Interviewer: How does a binder cover exposed methionines and leucines while also satisfying the lysines, asparagines and open strand backbone around them? That is the problem at this site on a bacterial HTH asnC-type domain-containing protein.

The target is: MRKRQTRKKMIDSIDCKIIRLLQKDGRIANTDIAKKIGISEATVRSRLDRLVREDYIQIVAVSNPMKLGFKIVGNIRVYVEIKKMDLIVKKLQKLKCLWFIVQSTGGTGIDTEFVVRDMDELNDLIYEKINRIDGVIRTETSLFLKYIKRQYDWGTALE

The starting minibinder is: MSEKKIRLLEIYADREEWKKTKRRVERSNIAPLASFKINGREYLAFLKLTDGEPSLNVYAFDEEEGELELVGSKPVDNAEYTEEFHVELEVEVQ

The two are predicted to dock like this:
């Protein structure tokens, strides 16, 4: 009896075309995707559901927070004791104003981005929350002055 | 039609507020000091470290564009202000 090992196919060319269309226009209708690719709307819907469920894409509005009442926006680099990384990450994830959190190379850090409404919220975030987490050594904060480019249309590297 | 003007502002922090501010800027490169409005526009004052050197920076919030604009900056010598912080600086206002 012959044992055959097949490669798991995660994303195919149809999926890539759907992703590229959505990256250009997140409001594109399933029927228009189907027309452009030459497949059924039911297939588009099935592929879209899987792409979202398996975390290949998120379909959301991207806003300019500074026009939406968040007067202070920026990044905070968090310097951590390596042994306490997992605990620190868990506590940071509970902070709603940190909309972006990554563990990065280049030292001991976690990189975050935040949105807050005013200076009181910024003080609370930095000095009453982040800097009080056991294992946080220090932080570095940069304020964003204006957005020059915010584009999420890089396609895929799988074709 | 708007015209940029220069205002002389005073920024003050008493002894306890100044101690907190110094500690904060050393821990995070930045410490909020004050916010205020002039002619309906918001201004935000921070003590900030740039290449290890502290400065008082004032930003104007542009609500229409969703931006912060640096409108005043002055170097600060921490050794000069042991008990309290009291600095005058010029800022551009609309």
């Amino acid at each position: 009896m012959r044992k055959r090992q097949t490669r798991k196919k995660m994303i195919d060319s149809i999926d890539c075309k759907i992703i590229r269309l959505l990256q250009k226009d997140g409001r594109i209708a399933n029927t228009d995707i189907a027309k452009k690719i030459g497949i059924s709307e039911a297939t588009v819907r099935s592929r879209l559901d899987r792409l979202v469920r398996e975390d290949y894409i998120q379909i959301v509005a991207v806003s300019n927070p500074m026009k939406l009442g968040f007067k202070i926006v920026g990044n905070i680099r968090v310097y951590v004791e390596i042994k306490k990384m997992d605990l620190i990450v868990k506590k940071l994830q509970k902070l709603k104003c940190l909309w972006f959190i990554v563990q990065s190379t280049g030292g001991t850090g976690i990189d975050t981005e935040f949105v807050v409404r005013d200076m009181d919220e910024l003080n609370d975030l930095i000095y009453e929350k982040i800097n009080r987490i056991d294992g946080v050594i220090r932080t570095e904060t940069s304020l964003f002055l204006k957005y020059i480019k915010r584009q999420y249309d890089w396609g895929t590297a799988l074709e | 039609m708007s015209e940029k003007k220069i205002r002389l502002l005073e920024i003050y922090a008493d002894r306890e507020e100044w101690k907190k501010t110094k500690r904060r800027v050393e821990r995070s490169n930045i410490a909020p000091l004050a916010s205020f409005k002039i002619n309906g526009r918001e201004y935000l004052a921070f003590l900030k470290l740039t290449d290890g050197e502290p400065s008082l920076n004032v930003y104007a919030f542009d609500e229409e564009e969703g931006e912060l604009e640096l409108v005043g900056s002055k170097p600060v010598d921490n050794a000069e202000y042991t008990e309290e912080f009291h600095v005058e600086l010029e800022v551009e206002v609309q």

Designer: Every structure and binding verdict here is a prediction from a modeled interface, with nothing measured. Initially, binder Leu44, Phe46 and Leu68 cover nonpolar residues including target Met119, Leu143 and Met66. Binder Arg27, Ser28 and Leu68 pair with the target's backbone.

Interviewer: What comes of the first step, Asn29Tyr with Gly66Ile?

Designer: The calculation strongly disfavors it. Binder loop residue Asn29 and strand residue Gly66 originally just graze the target. The variant has no reliable pose, so contacts cannot explain the loss.

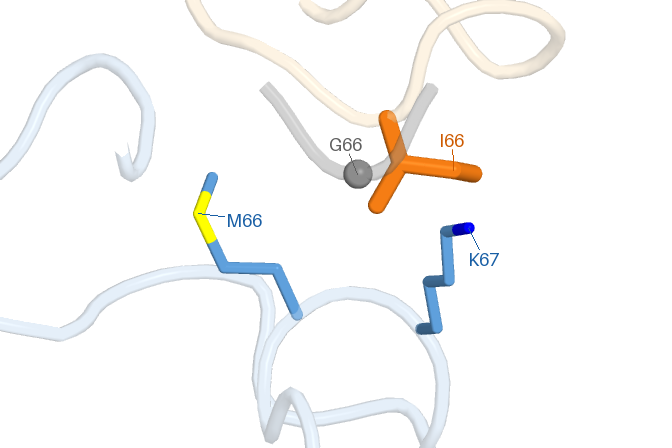
Gly66Ile near target Met66 and Lys67, with the old side chain gray, the new orange and target residues blue. Only one of the repeated predictions is pictured each time, with dashes for its possible hydrogen bonds; the text counts only contacts that most of the models share.

Interviewer: And Pro32Phe with Leu89Val?

Designer: That pair is expected to reduce affinity. On the binder's strand, Pro32 rests against target Met119, Leu122 and Asn123. Phenylalanine loses Leu122, perhaps because its ring fits poorly against that helix. Position 89 has no stable contact, but could share the blame.

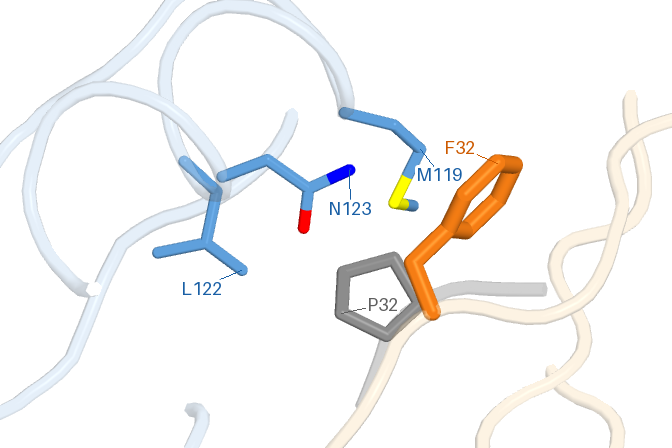
Pro32Phe beside target Met119, Leu122 and Asn123.

Interviewer: What about Glu42Tyr, Gly66Glu and Leu68Glu?

Designer: A large reduction in affinity is expected. Glu66 gains a salt bridge to target Lys67, but Tyr42 gives up the one to Lys71. Glu68 keeps its backbone bond to target Leu145 while losing Met66. A carboxylate probably suits that greasy patch poorly.

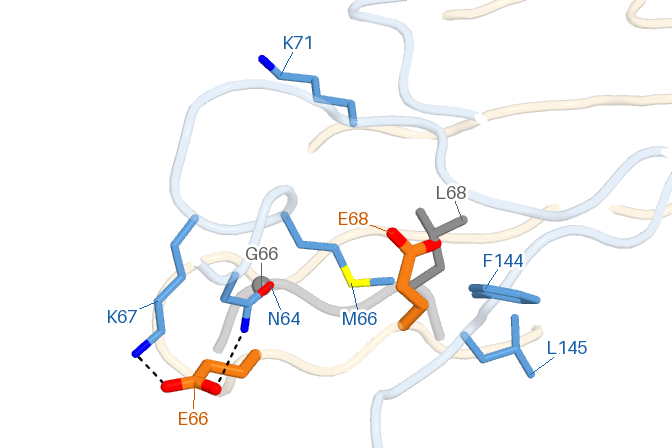
Leu68Glu and Gly66Glu among target Met66, Lys67, Lys71 and Leu145.

Interviewer: How do Val25Thr and Leu33Pro fare?

Designer: They are heavily disfavored by the calculation. The original residues only brush target Tyr127 and Met119, and no dependable complex emerges afterward. Proline lacks a backbone amide hydrogen and may disrupt the binder's strand, though neither swap is isolated.

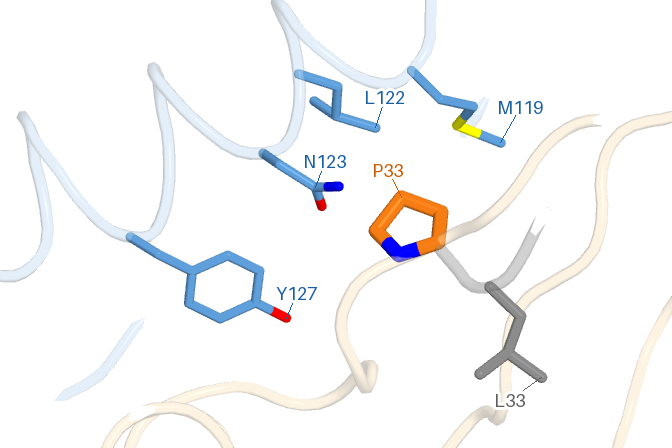
Leu33Pro near target Met119, Leu122, Asn123 and Tyr127.

Interviewer: And Pro32Ile with Glu67Trp?

Designer: The calculation disfavors them. Ile32 retains proline's partners, and Trp67 lies against target Lys146 as glutamate did, though without a complementary charge. Elsewhere, binder Arg24 loses its backbone hydrogen bond to target Tyr127. Either effect might contribute.

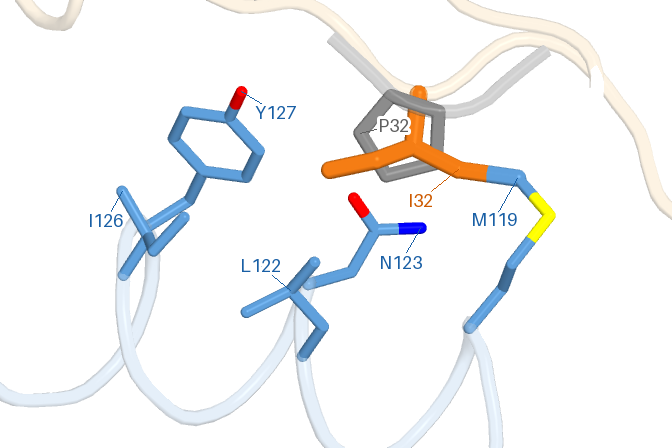
Pro32Ile beside target Met119, Leu122 and Asn123.

Interviewer: What happens with Ile30Asn and Ala45Trp?

Designer: Predicted affinity is about unchanged. Strand residue 30 loses its packing against target Thr141 and Leu143 and its bond to Tyr127. Binder Asn29 gains a backbone bond to target Thr139, possibly compensating. Trp45, like alanine, hardly reaches target Met119.

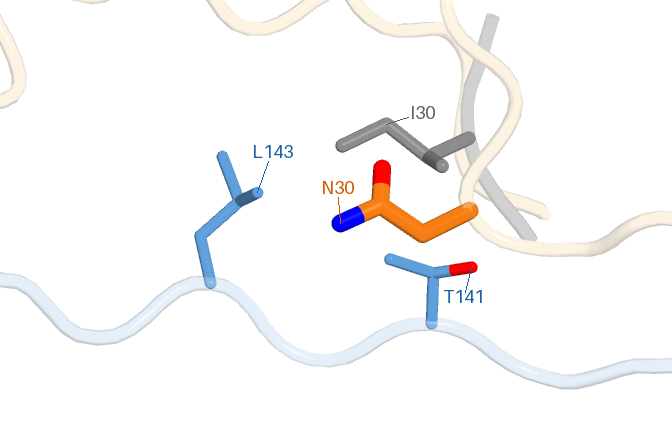
Ile30Asn beside target Thr141 and Leu143.

Interviewer: How about Glu42Asp with Leu68Val?

Designer: This step is expected to reduce affinity. Both strand residues get shorter. Asp42 keeps the salt bridge to target Lys71 but stops packing against it, while Val68 holds Leu145 and loses Met66. Reach seems to matter even when the chemistry is preserved.

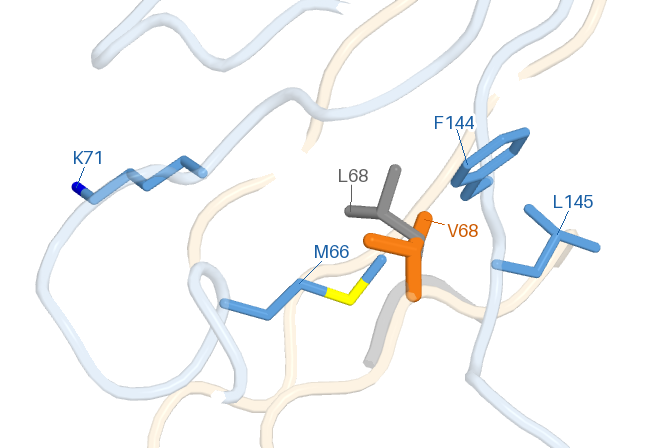
Leu68Val among target Met66, Lys71, Phe144 and Leu145.

Interviewer: And Ile30Thr with Ala45Leu?

Designer: The calculation is roughly indifferent. Thr30 trades contact with target Leu143 for a hydrogen bond to Thr141's backbone, plausibly an even exchange. Leu45 stays at the fringe, and the starting design remains the current lead.

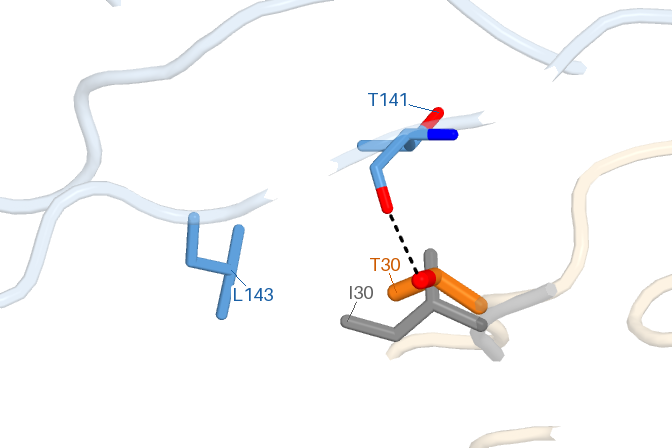
Ile30Thr beside target Thr141 and Leu143.

Interviewer: What do Arg27Asp, Ile30Tyr and Gly66Gln do?

Designer: Together they are expected to reduce affinity sharply. Binder helix residue Arg27 originally lies against target Asn131 and hydrogen-bonds to it, which a short, acidic aspartate may not manage. Without a credible pose, the cause stays uncertain.

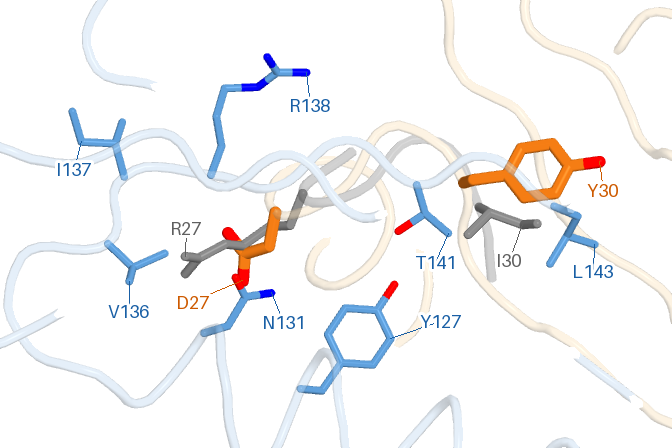
Arg27Asp and Ile30Tyr near target Tyr127, Asn131, Arg138 and Thr141.

Interviewer: What about Val25Leu with Leu44Phe?

Designer: The calculation favors this pair, which becomes the current lead. On its strand, Phe44 keeps target Ile72 and Met119 and adds Lys71, whose long hydrocarbon stem can suit a ring. Leu25 makes no lasting contact. Binder Arg24 gains a hydrogen bond to target Asn123, while Ser28 loses its bonds to Thr141. The broader packing is a plausible reason, though the swaps are not separated.

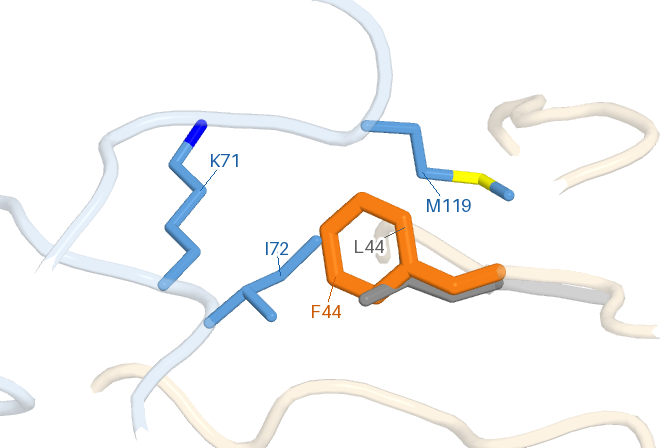
Leu44Phe beside target Lys71, Ile72 and Met119.

Interviewer: On that lead, how do Pro32Thr and Lys48Trp fare?

Designer: They are expected to enhance affinity, and both carry forward. Thr32 stays against target Met119 and hydrogen-bonds to Asn123, suiting a partly polar spot. Lys48 had no stable partner, whereas Trp48 reaches from its strand to target Thr141 and Leu143, as binder Ile30 lets go of Leu143. Either swap could supply the gain.

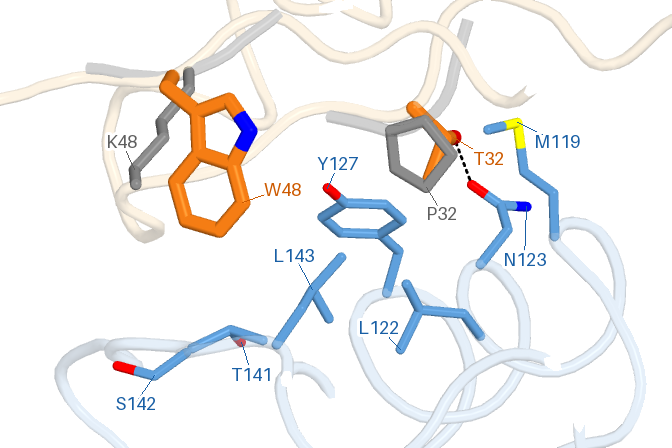
Pro32Thr and Lys48Trp with target Met119, Asn123, Thr141 and Leu143.

Interviewer: And Ala45His with Leu89Ile?

Designer: Against the current lead, the calculation disfavors them. His45 only skims target Met119, and Ile89 has no consistent partner, so the contacts offer no explanation.

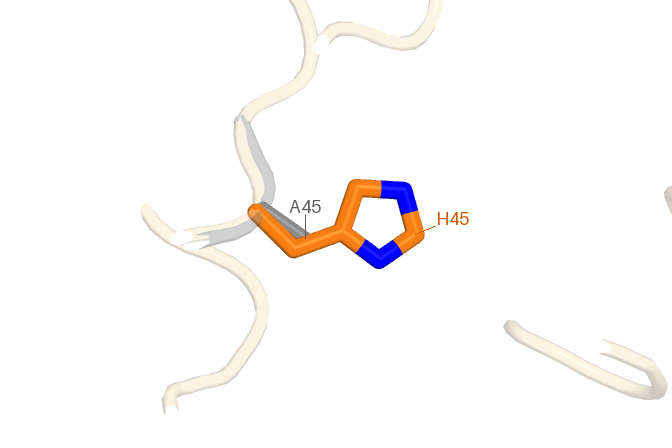
Ala45His, with no target residue close enough to draw.

Interviewer: What follows from Ala31His and Gly66Trp?

Designer: Reduced affinity is expected. His31, like alanine, scarcely meets target Tyr127. Trp66 settles against target Met66 and Lys67, but binder Leu68 loses Met66 and Glu42 stops packing against Lys71. The bulky ring may displace useful contacts.

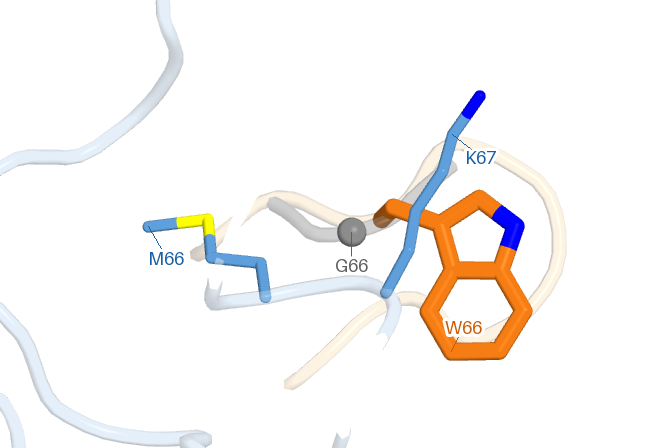
Gly66Trp beside target Met66 and Lys67.

Interviewer: How about Ala45His, Pro54Ala and Leu89Ile?

Designer: This combination is disfavored by the calculation, so the current lead stands. These strand positions have little or no target contact before or after, leaving the decline unexplained.

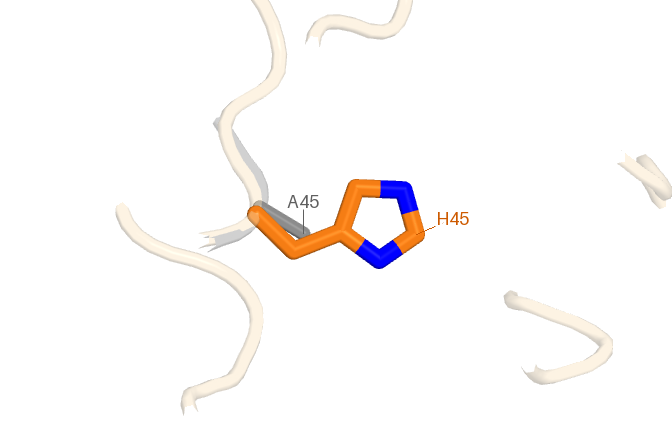
Ala45His, with no target residue within drawing range.

Interviewer: And Pro54Ala, Asn78Leu and Leu89Ile?

Designer: The calculation favors these, and all three are kept. None touches the target steadily, so contacts do not explain the gain. Compared with the previous step, Ala45 is retained and loop residue 78 becomes leucine. Either difference could account for the reversal.

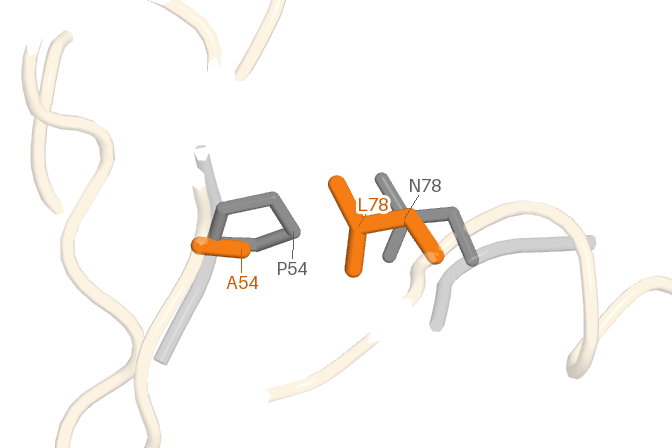
Pro54Ala and Asn78Leu, with no target residue near enough to show.

Interviewer: Which design comes out best overall?

Designer: That one, carrying Val25Leu, Pro32Thr, Leu44Phe, Lys48Trp, Pro54Ala, Asn78Leu and Leu89Ile. Its interface is confidently modeled, and its predicted affinity is far better than the start's.

Its sequence is: MSEKKIRLLEIYADREEWKKTKRRLERSNIATLASFKINGREYFAFLWLTDGEASLNVYAFDEEEGELELVGSKPVDLAEYTEEFHVEIEVEVQ

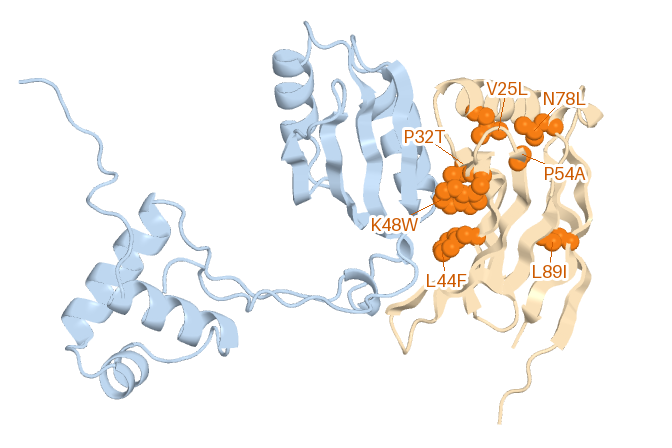
The whole final complex, with the target pale blue, the binder pale orange and side chains that differ from the start as orange spheres.

Interviewer: So what does this target want from a binder?

Designer: The predictions favor an aromatic strand face, with binder Phe44, Phe46 and Trp48 covering target Ile72, Met119, Leu122 and Leu143. Beside it, binder Tyr59, Phe61 and Leu68 cover target Met66 and Leu145. They also favor polar partners around that face: binder Glu42 for target Lys71, Arg24 and Thr32 for Asn123, and backbone pairing from Arg27 to Thr139 and from Leu68 to Leu145. Binder position 30 tolerates small polar residues.

The cautions are inferences, since the swaps come in groups. In the binder, the predictions argue against shortening 42 or 68, acids at 27 or 68, large nonpolar residues at 32, proline at 33, histidine at 45 and replacing Gly66.